# Mutating a minibinder against a Thermoprotei formylmethanofuran dehydrogenase subunit E domain-containing protein

Target sequence: MVSVTTAPALALEEAAKLHGHKGPWLVLGYRAGARACEVFDPNDEFSLYCIVKTPLRTPYTCAVDGIQASTRCTLGKLSIRLEEASTDNIIYIFIDRKSGRRLELKLRPSAVKWIEELCRKDMSEAARRVEEESLWKLFEEKLYG

Starting minibinder: HHMTPEERRLNAEFRTDLTVLLIVLDYAEDHPEVPMERPEANLAQLQALAAHPQISEENRRFAEALIRKLQRVMARRAQ

Computed backbone of the complex, before any changes:
Amino acid sequence: MVSVTTAPALALEEAAKLHGHKGPWLVLGYRAGARACEVFDPNDEFSLYCIVKTPLRTPYTCAVDGIQASTRCTLGKLSIRLEEASTDNIIYIFIDRKSGRRLELKLRPSAVKWIEELCRKDMSEAARRVEEESLWKLFEEKLYG
Amino acid sequence: HHMTPEERRLNAEFRTDLTVLLIVLDYAEDHPEVPMERPEANLAQLQALAAHPQISEENRRFAEALIRKLQRVMARRAQ
């Protein structure tokens, strides 16, 4: 098995090609997964697991494609799971299966509102702004273990 | 019996902890060549969850099942 580096599995633009367009929720999920790779530095495609707590509808679920693209936590490997939650309780949980440490990135309700306002005006601009925004302004981060 | 709002919140957190441990143990079972990093700490966590005074019966049974699973995985690796 070839070891993988800490870099995200796909570039963001490759993730957008798979997804079909570069929307803000794809970018959000991609960046969350990239943070998890930075924290855990996985060395294979099996040791990370992701639980996505989100409304089970688009556009919120588009983040799943971004997370898969950055972390290799894919549905085909059964290493990602979705759970229904409200827009006020969107949480991405990344688990290092070797240690049991986990990273929880809770999307701030203010960030949800901000992204939705941007999307009403211009989806491409929304994606660009989410790509550039400070991660701590988007998420409350908690690390366990 | 009805749980209080606080008990529901705590048990949601307990369920997350238990789910993470299941995910860890499944990985350990599927990859016996990879050393378990903290099996004794995982056992202590499960025992504390199982004994928690506010744990629901469902979560307590889950914790107890995971204790048995952890012990089985550790025993297989010791051979």
């Amino acid at each position: 098995m070839v070891s993988v580096t800490t870099a995200p599995a796909l570039a963001l633009e490759e993730a957008a090609k798979l997804h079909g367009h570069k929307g803000p929720w794809l970018v959000l999920g991609y960046r969350a997964g990239a943070r998890a790779c930075e924290v855990f530095d996985p060395n294979d495609e099996f040791s990370l697991y992701c639980i996505v707590k989100t409304p089970l509808r688009t556009p919120y679920t588009c983040a799943v494609d971004g997370i898969q693209a950055s972390t290799r936590c894919t549905l085909g490997k059964l290493s990602i799971r979705l759970e229904e939650a409200s827009t006020d309780n969107i949480i991405y949980i990344f688990i290092d299966r070797k240690s049991g440490r986990r990273l929880e990135l809770k999307l701030r309700p203010s960030a949800v509102k901000w992204i939705e306002e941007l999307c009403r005006k211009d989806m491409s601009e929304a994606a660009r702004r989410v790509e550039e925004e400070s991660l701590w302004k988007l998420f409350e981060e908690k690390l366990y273990g | 019996h009805h749980m209080t709002p606080e008990e529901r919140r705590l048990n949601a957190e307990f369920r997350t902890d238990l789910t993470v441990l299941l995910i860890v143990l499944d990985y350990a079972e599927d990859h016996p060549e990879v050393p378990m990093e903290r099996p004794e700490a995982n056992l202590a966590q499960l025992q504390a969850l199982a004994a928690h005074p506010q744990i629901s019966e469902e979560n307590r049974r889950f914790a107890e099942a995971l204790i048995r699973k952890l012990q089985r995985v550790m025993a297989r690796r010791a051979q």

All structures and outcomes here come from computational prediction, and none was measured in the lab.

## The binder's loop and positions away from the target

The first mutant, R38M, is predicted to be neutral. Binder Arg38 sits in the loop after helix 1 and hydrogen-bonds to the backbone of target Ser99, whereas methionine makes no lasting contact. That bond seems dispensable in the starting design, which remains the template, meaning the best design so far and the parent of the next mutant.

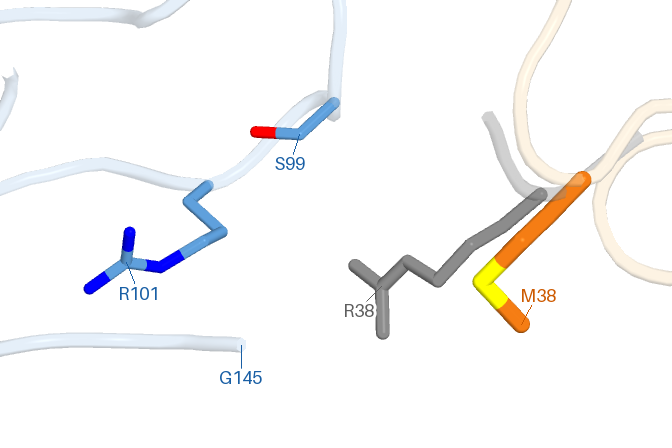
R38M, with the old side chain in gray, the new one in orange, and target Ser99, Arg101 and Gly145 in blue. Dashes in these pictures mark polar contacts in a single prediction; the text counts only contacts that most of the models share.

With D26Y and R38Y together, predicted affinity decreases. Binder position 26, on helix 1, only grazes target Arg97 as either residue. Binder Tyr38 brushes target Ser99 without the hydrogen bond, and binder Tyr27 loses contact with target Ser47. Since methionine gave up the same bond harmlessly, a bulky ring may be the problem, though either tyrosine could be responsible.

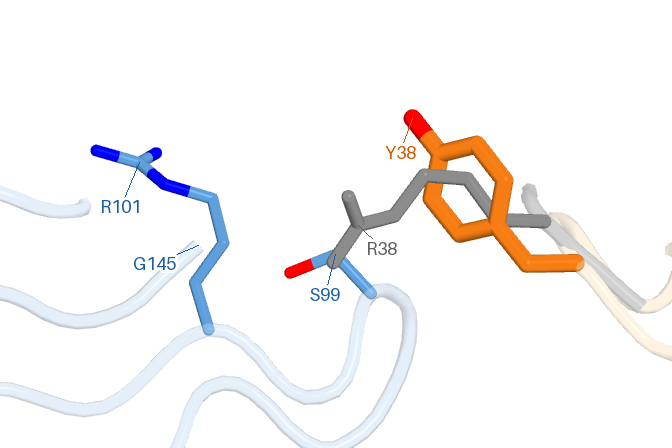
R38Y near target Ser99, Arg101 and Gly145.

The N11Q and F62M mutant comes out level with the template. Neither position, on helix 1 and helix 3 respectively, holds a contact with the target before or after, so these fairly conservative swaps have little to act on.

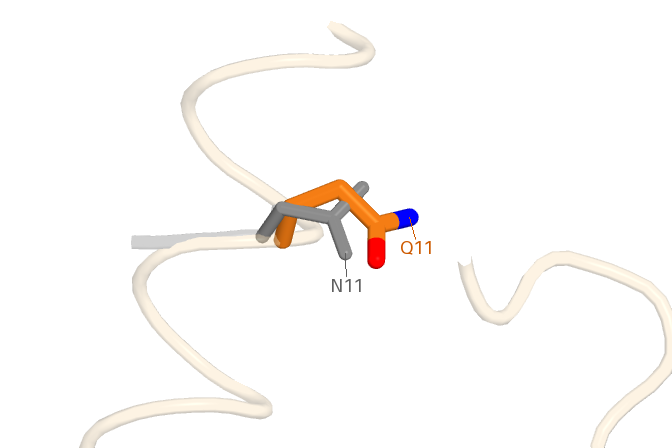
N11Q, with no target residue close enough to draw.

M3L leaves predicted affinity about where it was. It exchanges one hydrophobic side chain for another in the binder's N-terminal loop, and neither engages the target.

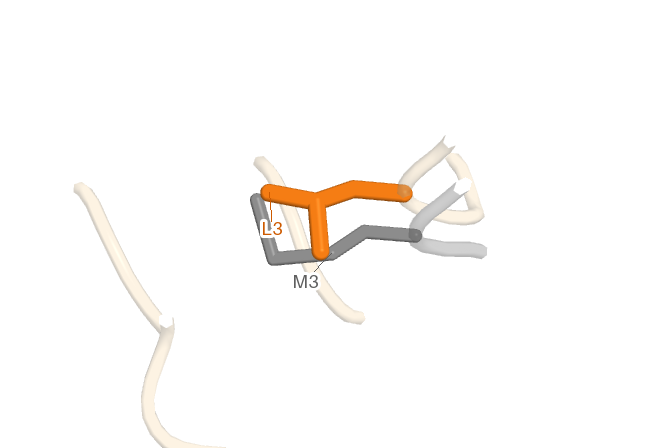
M3L, with no target residue within drawing range.

E37Q is predicted to make no real difference. Binder Glu37, in the loop after helix 1, lies against target Lys98 and Ser99, close to the negative charge of target Asp96. Glutamine keeps the packing and removes the pairing of like charges, so that repulsion is probably a minor burden. The starting design is still the template.

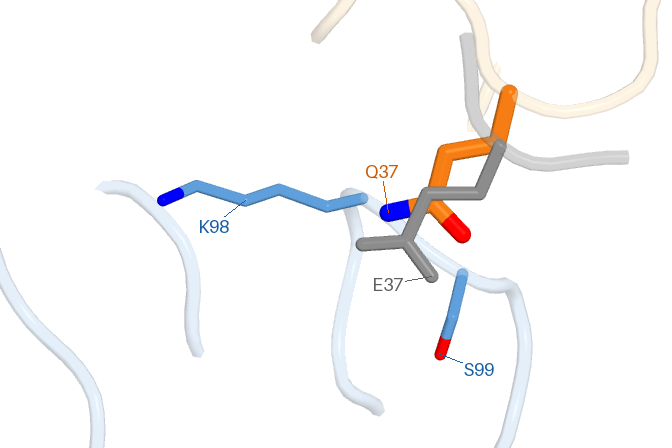
E37Q beside target Lys98 and Ser99.

## The target-facing side of helix 1

Combining V20L with I23K gives a tie in the prediction. In the template, binder Val20 rests on target Ile95, while binder Ile23 contacts target Tyr49, Ile95 and Arg97, with a backbone hydrogen bond to the arginine. The mutant docks differently: its Leu20 meets target Arg108 and Trp136, and its Lys23 has no regular partner. The tie therefore doesn't show that the original site accepts these residues, and neither is kept.

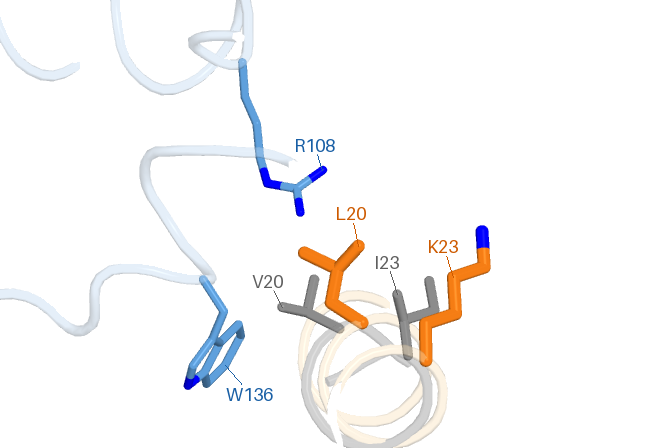
V20L and I23K with target Arg108 and Trp136, the old binder overlaid on the new pose.

Y27F is predicted to boost binding. Binder Tyr27 lay against target Phe46, Ser47, Arg97 and Lys98, and phenylalanine keeps just Phe46 and Arg97. A plausible reading is that an aromatic neighbor and an arginine side chain suit a plain ring, with little use for the hydroxyl.

Other contacts adjust too. Binder Val20 reaches target Arg102, binder Val34 meets target Phe46, and binder Glu37 forms a backbone-to-backbone hydrogen bond with target Lys98. Binder Ile23 gives up target Ile95 and its hydrogen bond to target Arg97. This mutant becomes the template.

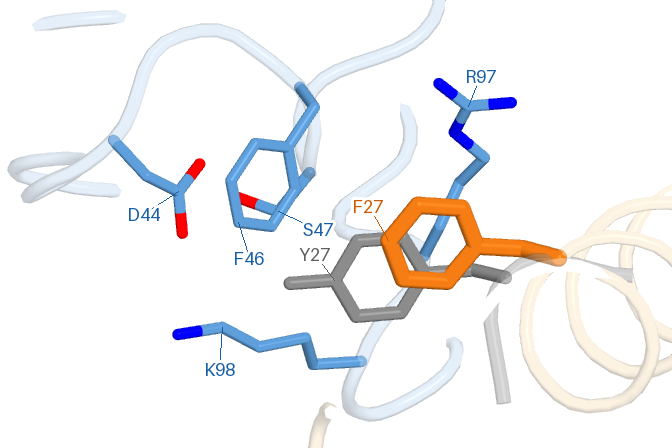
Y27F among target Asp44, Phe46, Ser47, Arg97 and Lys98.

T19K with F27M comes out behind in the prediction. Binder Thr19 only skimmed target Ile51 and Arg81, while lysine forms a salt bridge with target Glu83 but sits near the positive Arg81. Binder Met27 still reaches target Phe46 and Arg97 and adds Lys98. Binder Ile23 regains its hydrogen bond and binder His31 meets target Phe46, but the template's salt bridge from binder Glu37 to target Lys98 disappears. That loss, the repulsion or the missing ring could each contribute.

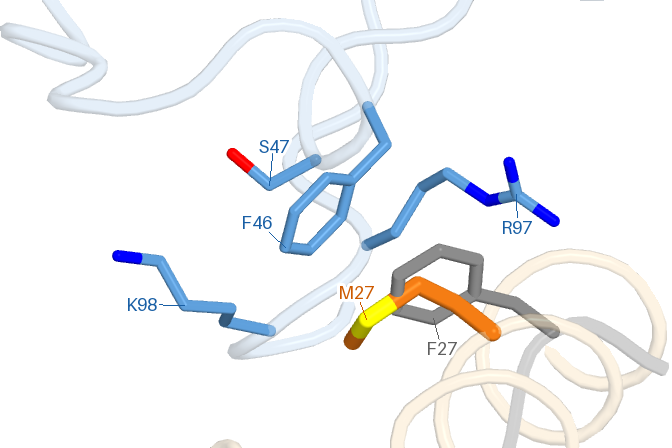
F27M with target Phe46, Ser47, Arg97 and Lys98.

For V20A with L21M, predicted affinity increases. Binder Ala20 stays on target Ile95 but lets go of Arg102, and position 21 has no persistent target contact as either residue. Binder Val24 now reaches target Gly100, and binder Arg38 replaces binder Asn42 in hydrogen-bonding to the backbone of target Ser99. A smaller residue at 20 may let the helix settle closer, although an indirect effect of Met21 can't be excluded. Both mutations join Y27F in the template.

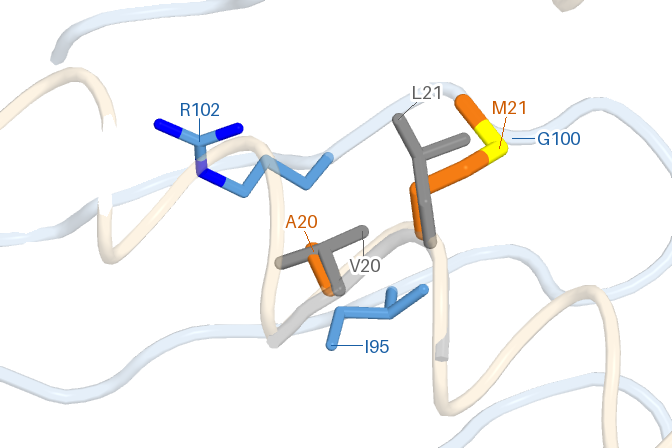
V20A and L21M with target Ile95, Gly100 and Arg102.

T16D plus I23W is predicted to be strongly deleterious. Binder Thr16 made only glancing contacts, while aspartate pairs with target Lys53 but also approaches the like-charged target Glu104. Binder Ile23 fitted against target Tyr49, Ile51 and Arg97; tryptophan loses Ile51 and adds a backbone hydrogen bond to Arg97. Despite a new salt bridge from binder Asp26 to target Arg97, binder Val24 and Val34 come off target Gly100 and Phe46. The large indole may wedge the helix outward, but its effect isn't separated from the aspartate's.

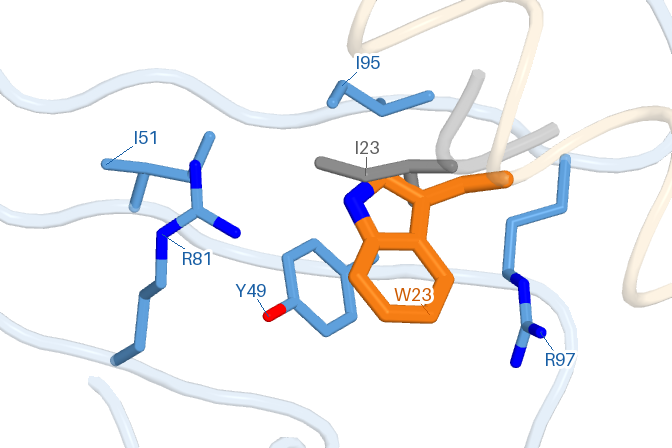
I23W with target Tyr49, Ile51, Arg81, Ile95 and Arg97.

## Around the target's Lys98 and Ser99 loop

A20L with E37F falls far behind the template in the prediction. Binder Leu20 extends beyond target Ile95 to Ile51 and Arg102, yet the binder shifts, and its Phe27 and Val34 both leave target Phe46. Binder Phe37 retains target Ser99 but loses the glutamate's salt bridge and backbone hydrogen bond with target Lys98. Crowding under the helix and a loosened loop are both plausible causes, and the extra local packing doesn't compensate.

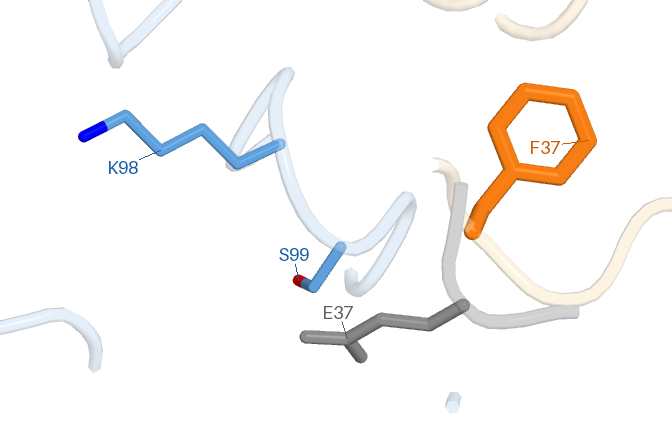
E37F with target Lys98 and Ser99, the old binder superimposed on the new pose.

Q45T has essentially no effect on predicted binding. This helix 2 position stays clear of the target either way. Binder Arg38 picks up target Gly145 and binder Asn42 bonds to the backbone of target Ser99, with no evident benefit, so the template is unchanged.

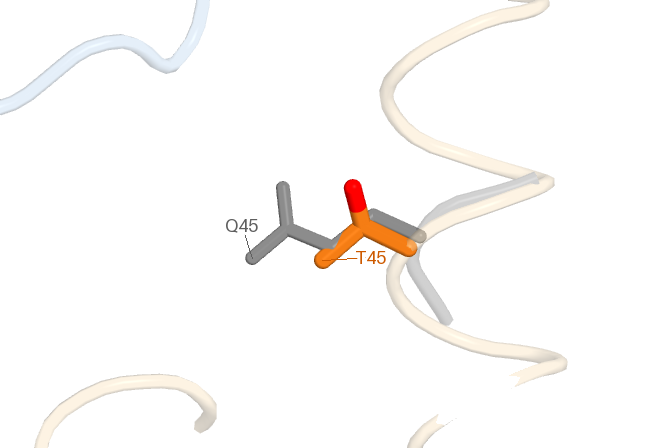
Q45T, with no target residue near enough to show.

Together, E37Q and N42L are predicted to diminish binding. Binder Gln37 preserves the packing and the backbone hydrogen bond to target Lys98 but cannot form the salt bridge. On helix 2, binder Leu42 loses the asparagine's light contact with target Ser99 and Gly100. E37Q was neutral in the starting design, which lacked that salt bridge, so the charge may matter more now. The cost could also come from N42L.

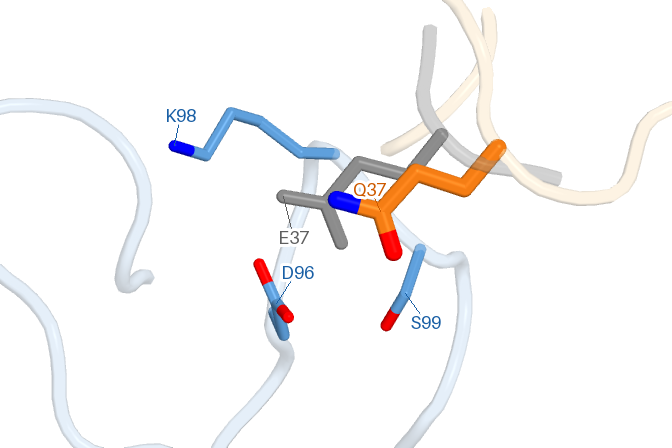
E37Q with target Asp96, Lys98 and Ser99.

## Helix 1 and the adjoining loop

When A20G and F27Q are combined, predicted affinity decreases sharply. The mutant can't be placed reliably on the target, so there are no new contacts to interpret. Chemically, glycine removes the methyl group facing target Ile95 and tends to destabilize helices, while glutamine replaces the ring facing target Phe46 and Arg97 with a polar amide. Either could matter.

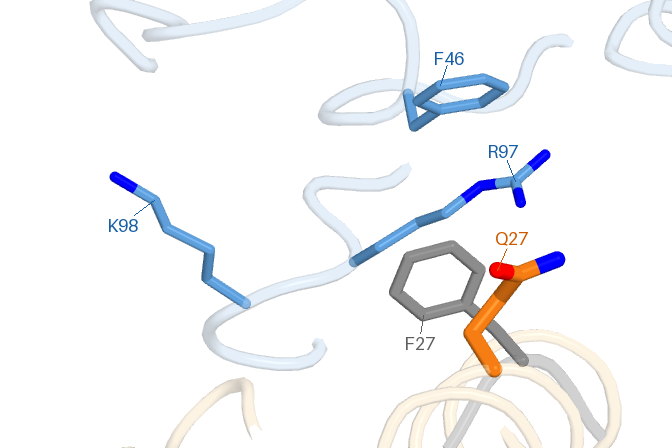
F27Q with target Phe46, Arg97 and Lys98.

E37W alone is predicted to diminish binding greatly. Tryptophan hardly reaches target Lys98, where glutamate supplied packing, a salt bridge and a backbone hydrogen bond. Nearby, binder Val34 leaves target Phe46 and binder Arg38 loses its bond to target Ser99. Both mutants with an aromatic residue at 37 fare much worse than those with glutamine, suggesting that bulk here unseats the loop.

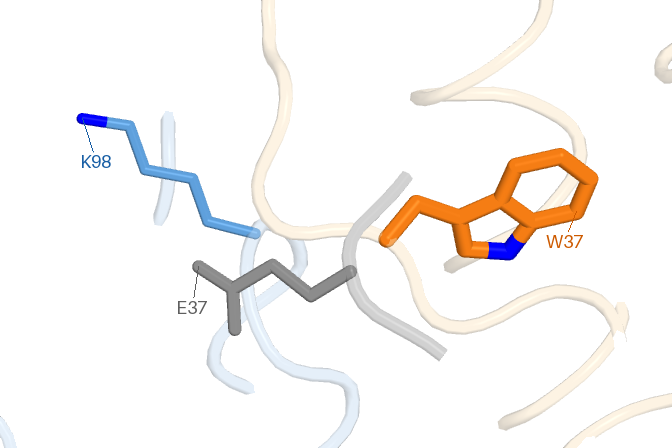
E37W near target Lys98, the old binder overlaid on the new pose.

The prediction puts F27W behind the template. Binder Trp27 contacts target Phe46 and Arg97 as phenylalanine did, but binder Ile23 loses that arginine and binder Val34 loses that phenylalanine. The larger ring seems to keep its partners at its neighbors' expense.

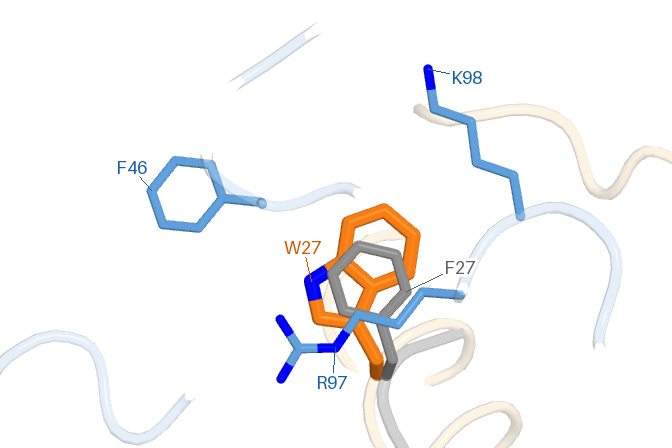
F27W beside target Phe46, Arg97 and Lys98.

I23K with P35F is predicted to be highly deleterious. No trustworthy docking emerges, so the explanation rests on the template's contacts. Lysine would bring a positive charge to target Tyr49 and Ile51, right beside Arg97, and the earlier I23K mutant also abandoned the original pose. However, binder Pro35, though it only brushes target Lys98, may help shape the loop.

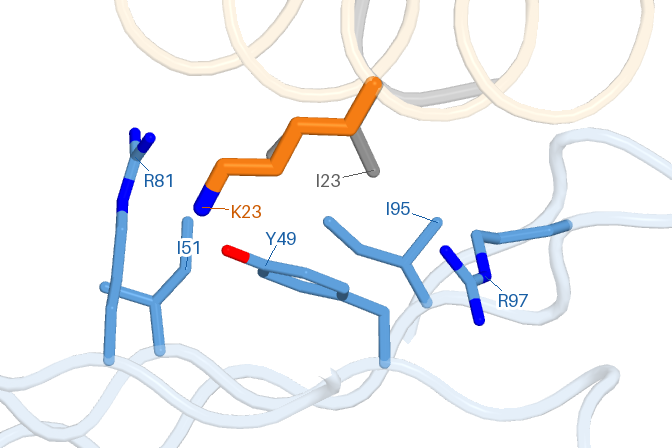
I23K with target Tyr49, Ile51, Arg81, Ile95 and Arg97, the mutant overlaid on the earlier design's pose.

D17Y with F27Y brings a large decrease in predicted affinity. Binder Asp17, on helix 1, formed a salt bridge with target Arg102, which tyrosine merely grazes. Binder Tyr27 contacts target Arg97 and Lys98 but not Phe46. Binder Val34 also loses target Phe46, and binder Glu37 loses its backbone bond to target Lys98. Undoing Y27F probably explains some of the drop, and the broken salt bridge may add to it.

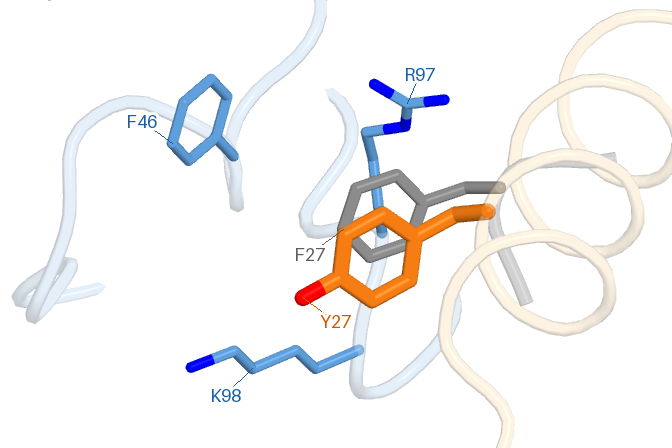
F27Y with target Phe46, Arg97 and Lys98.

R38H is predicted to be deleterious. In this template, binder Arg38 lies along target Ser99 and Arg101 and hydrogen-bonds to the serine's backbone, while histidine keeps only the packing against Ser99. Given that methionine was tolerated in the starting design, reach and flexibility may count for more than the bond itself.

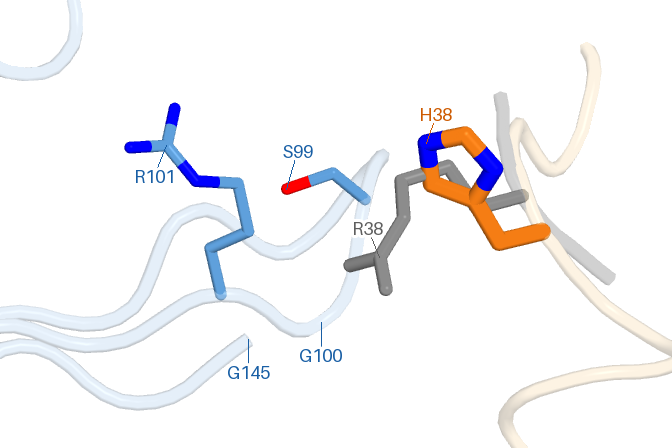
R38H with target Ser99, Gly100, Arg101 and Gly145.

## The whole interface

The best design carries V20A, L21M and Y27F. It comes out far ahead of the start in the prediction, with a confidently modelled interface.

Final sequence: HHMTPEERRLNAEFRTDLTAMLIVLDFAEDHPEVPMERPEANLAQLQALAAHPQISEENRRFAEALIRKLQRVMARRAQ

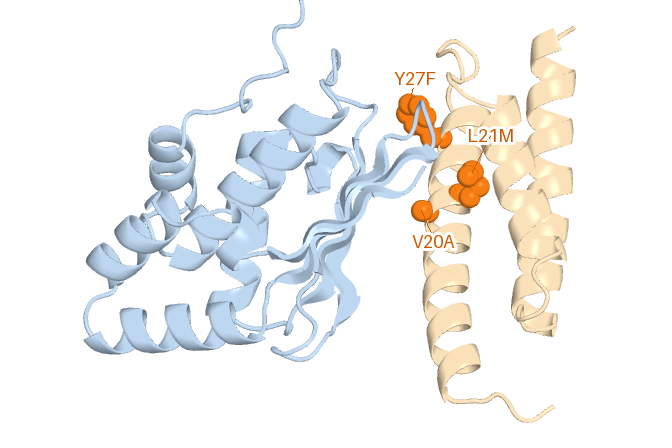
The final complex, with the target in pale blue, the binder in pale orange and the side chains that differ from the start as orange spheres.

The predictions favor a closely fitted hydrophobic face on binder helix 1: small Ala20 against target Ile95, Ile23 against target Tyr49, Ile51 and Arg97, and Val24 against target Arg97 and Gly100. At binder position 27, facing target Phe46 and Arg97, single mutations favor phenylalanine over both tyrosine and tryptophan. The preferences at 20 and 23 are less certain because they come from paired mutations.

Around that face, the favored design pairs binder Asp17 with target Arg102 and binder Glu37 with target Lys98 in salt bridges. Its loop also places Val34 against target Phe46 and Lys98, and a long, flexible Arg38 along target Ser99 and Arg101.

The predictions argue against rings at binder positions 37 and 38 and, more tentatively, against leucine or glycine at 20, lysine or tryptophan at 23, and removing the acid at 17. They tend to favor side chains just large enough to reach their partners while letting helix and loop sit against the target together.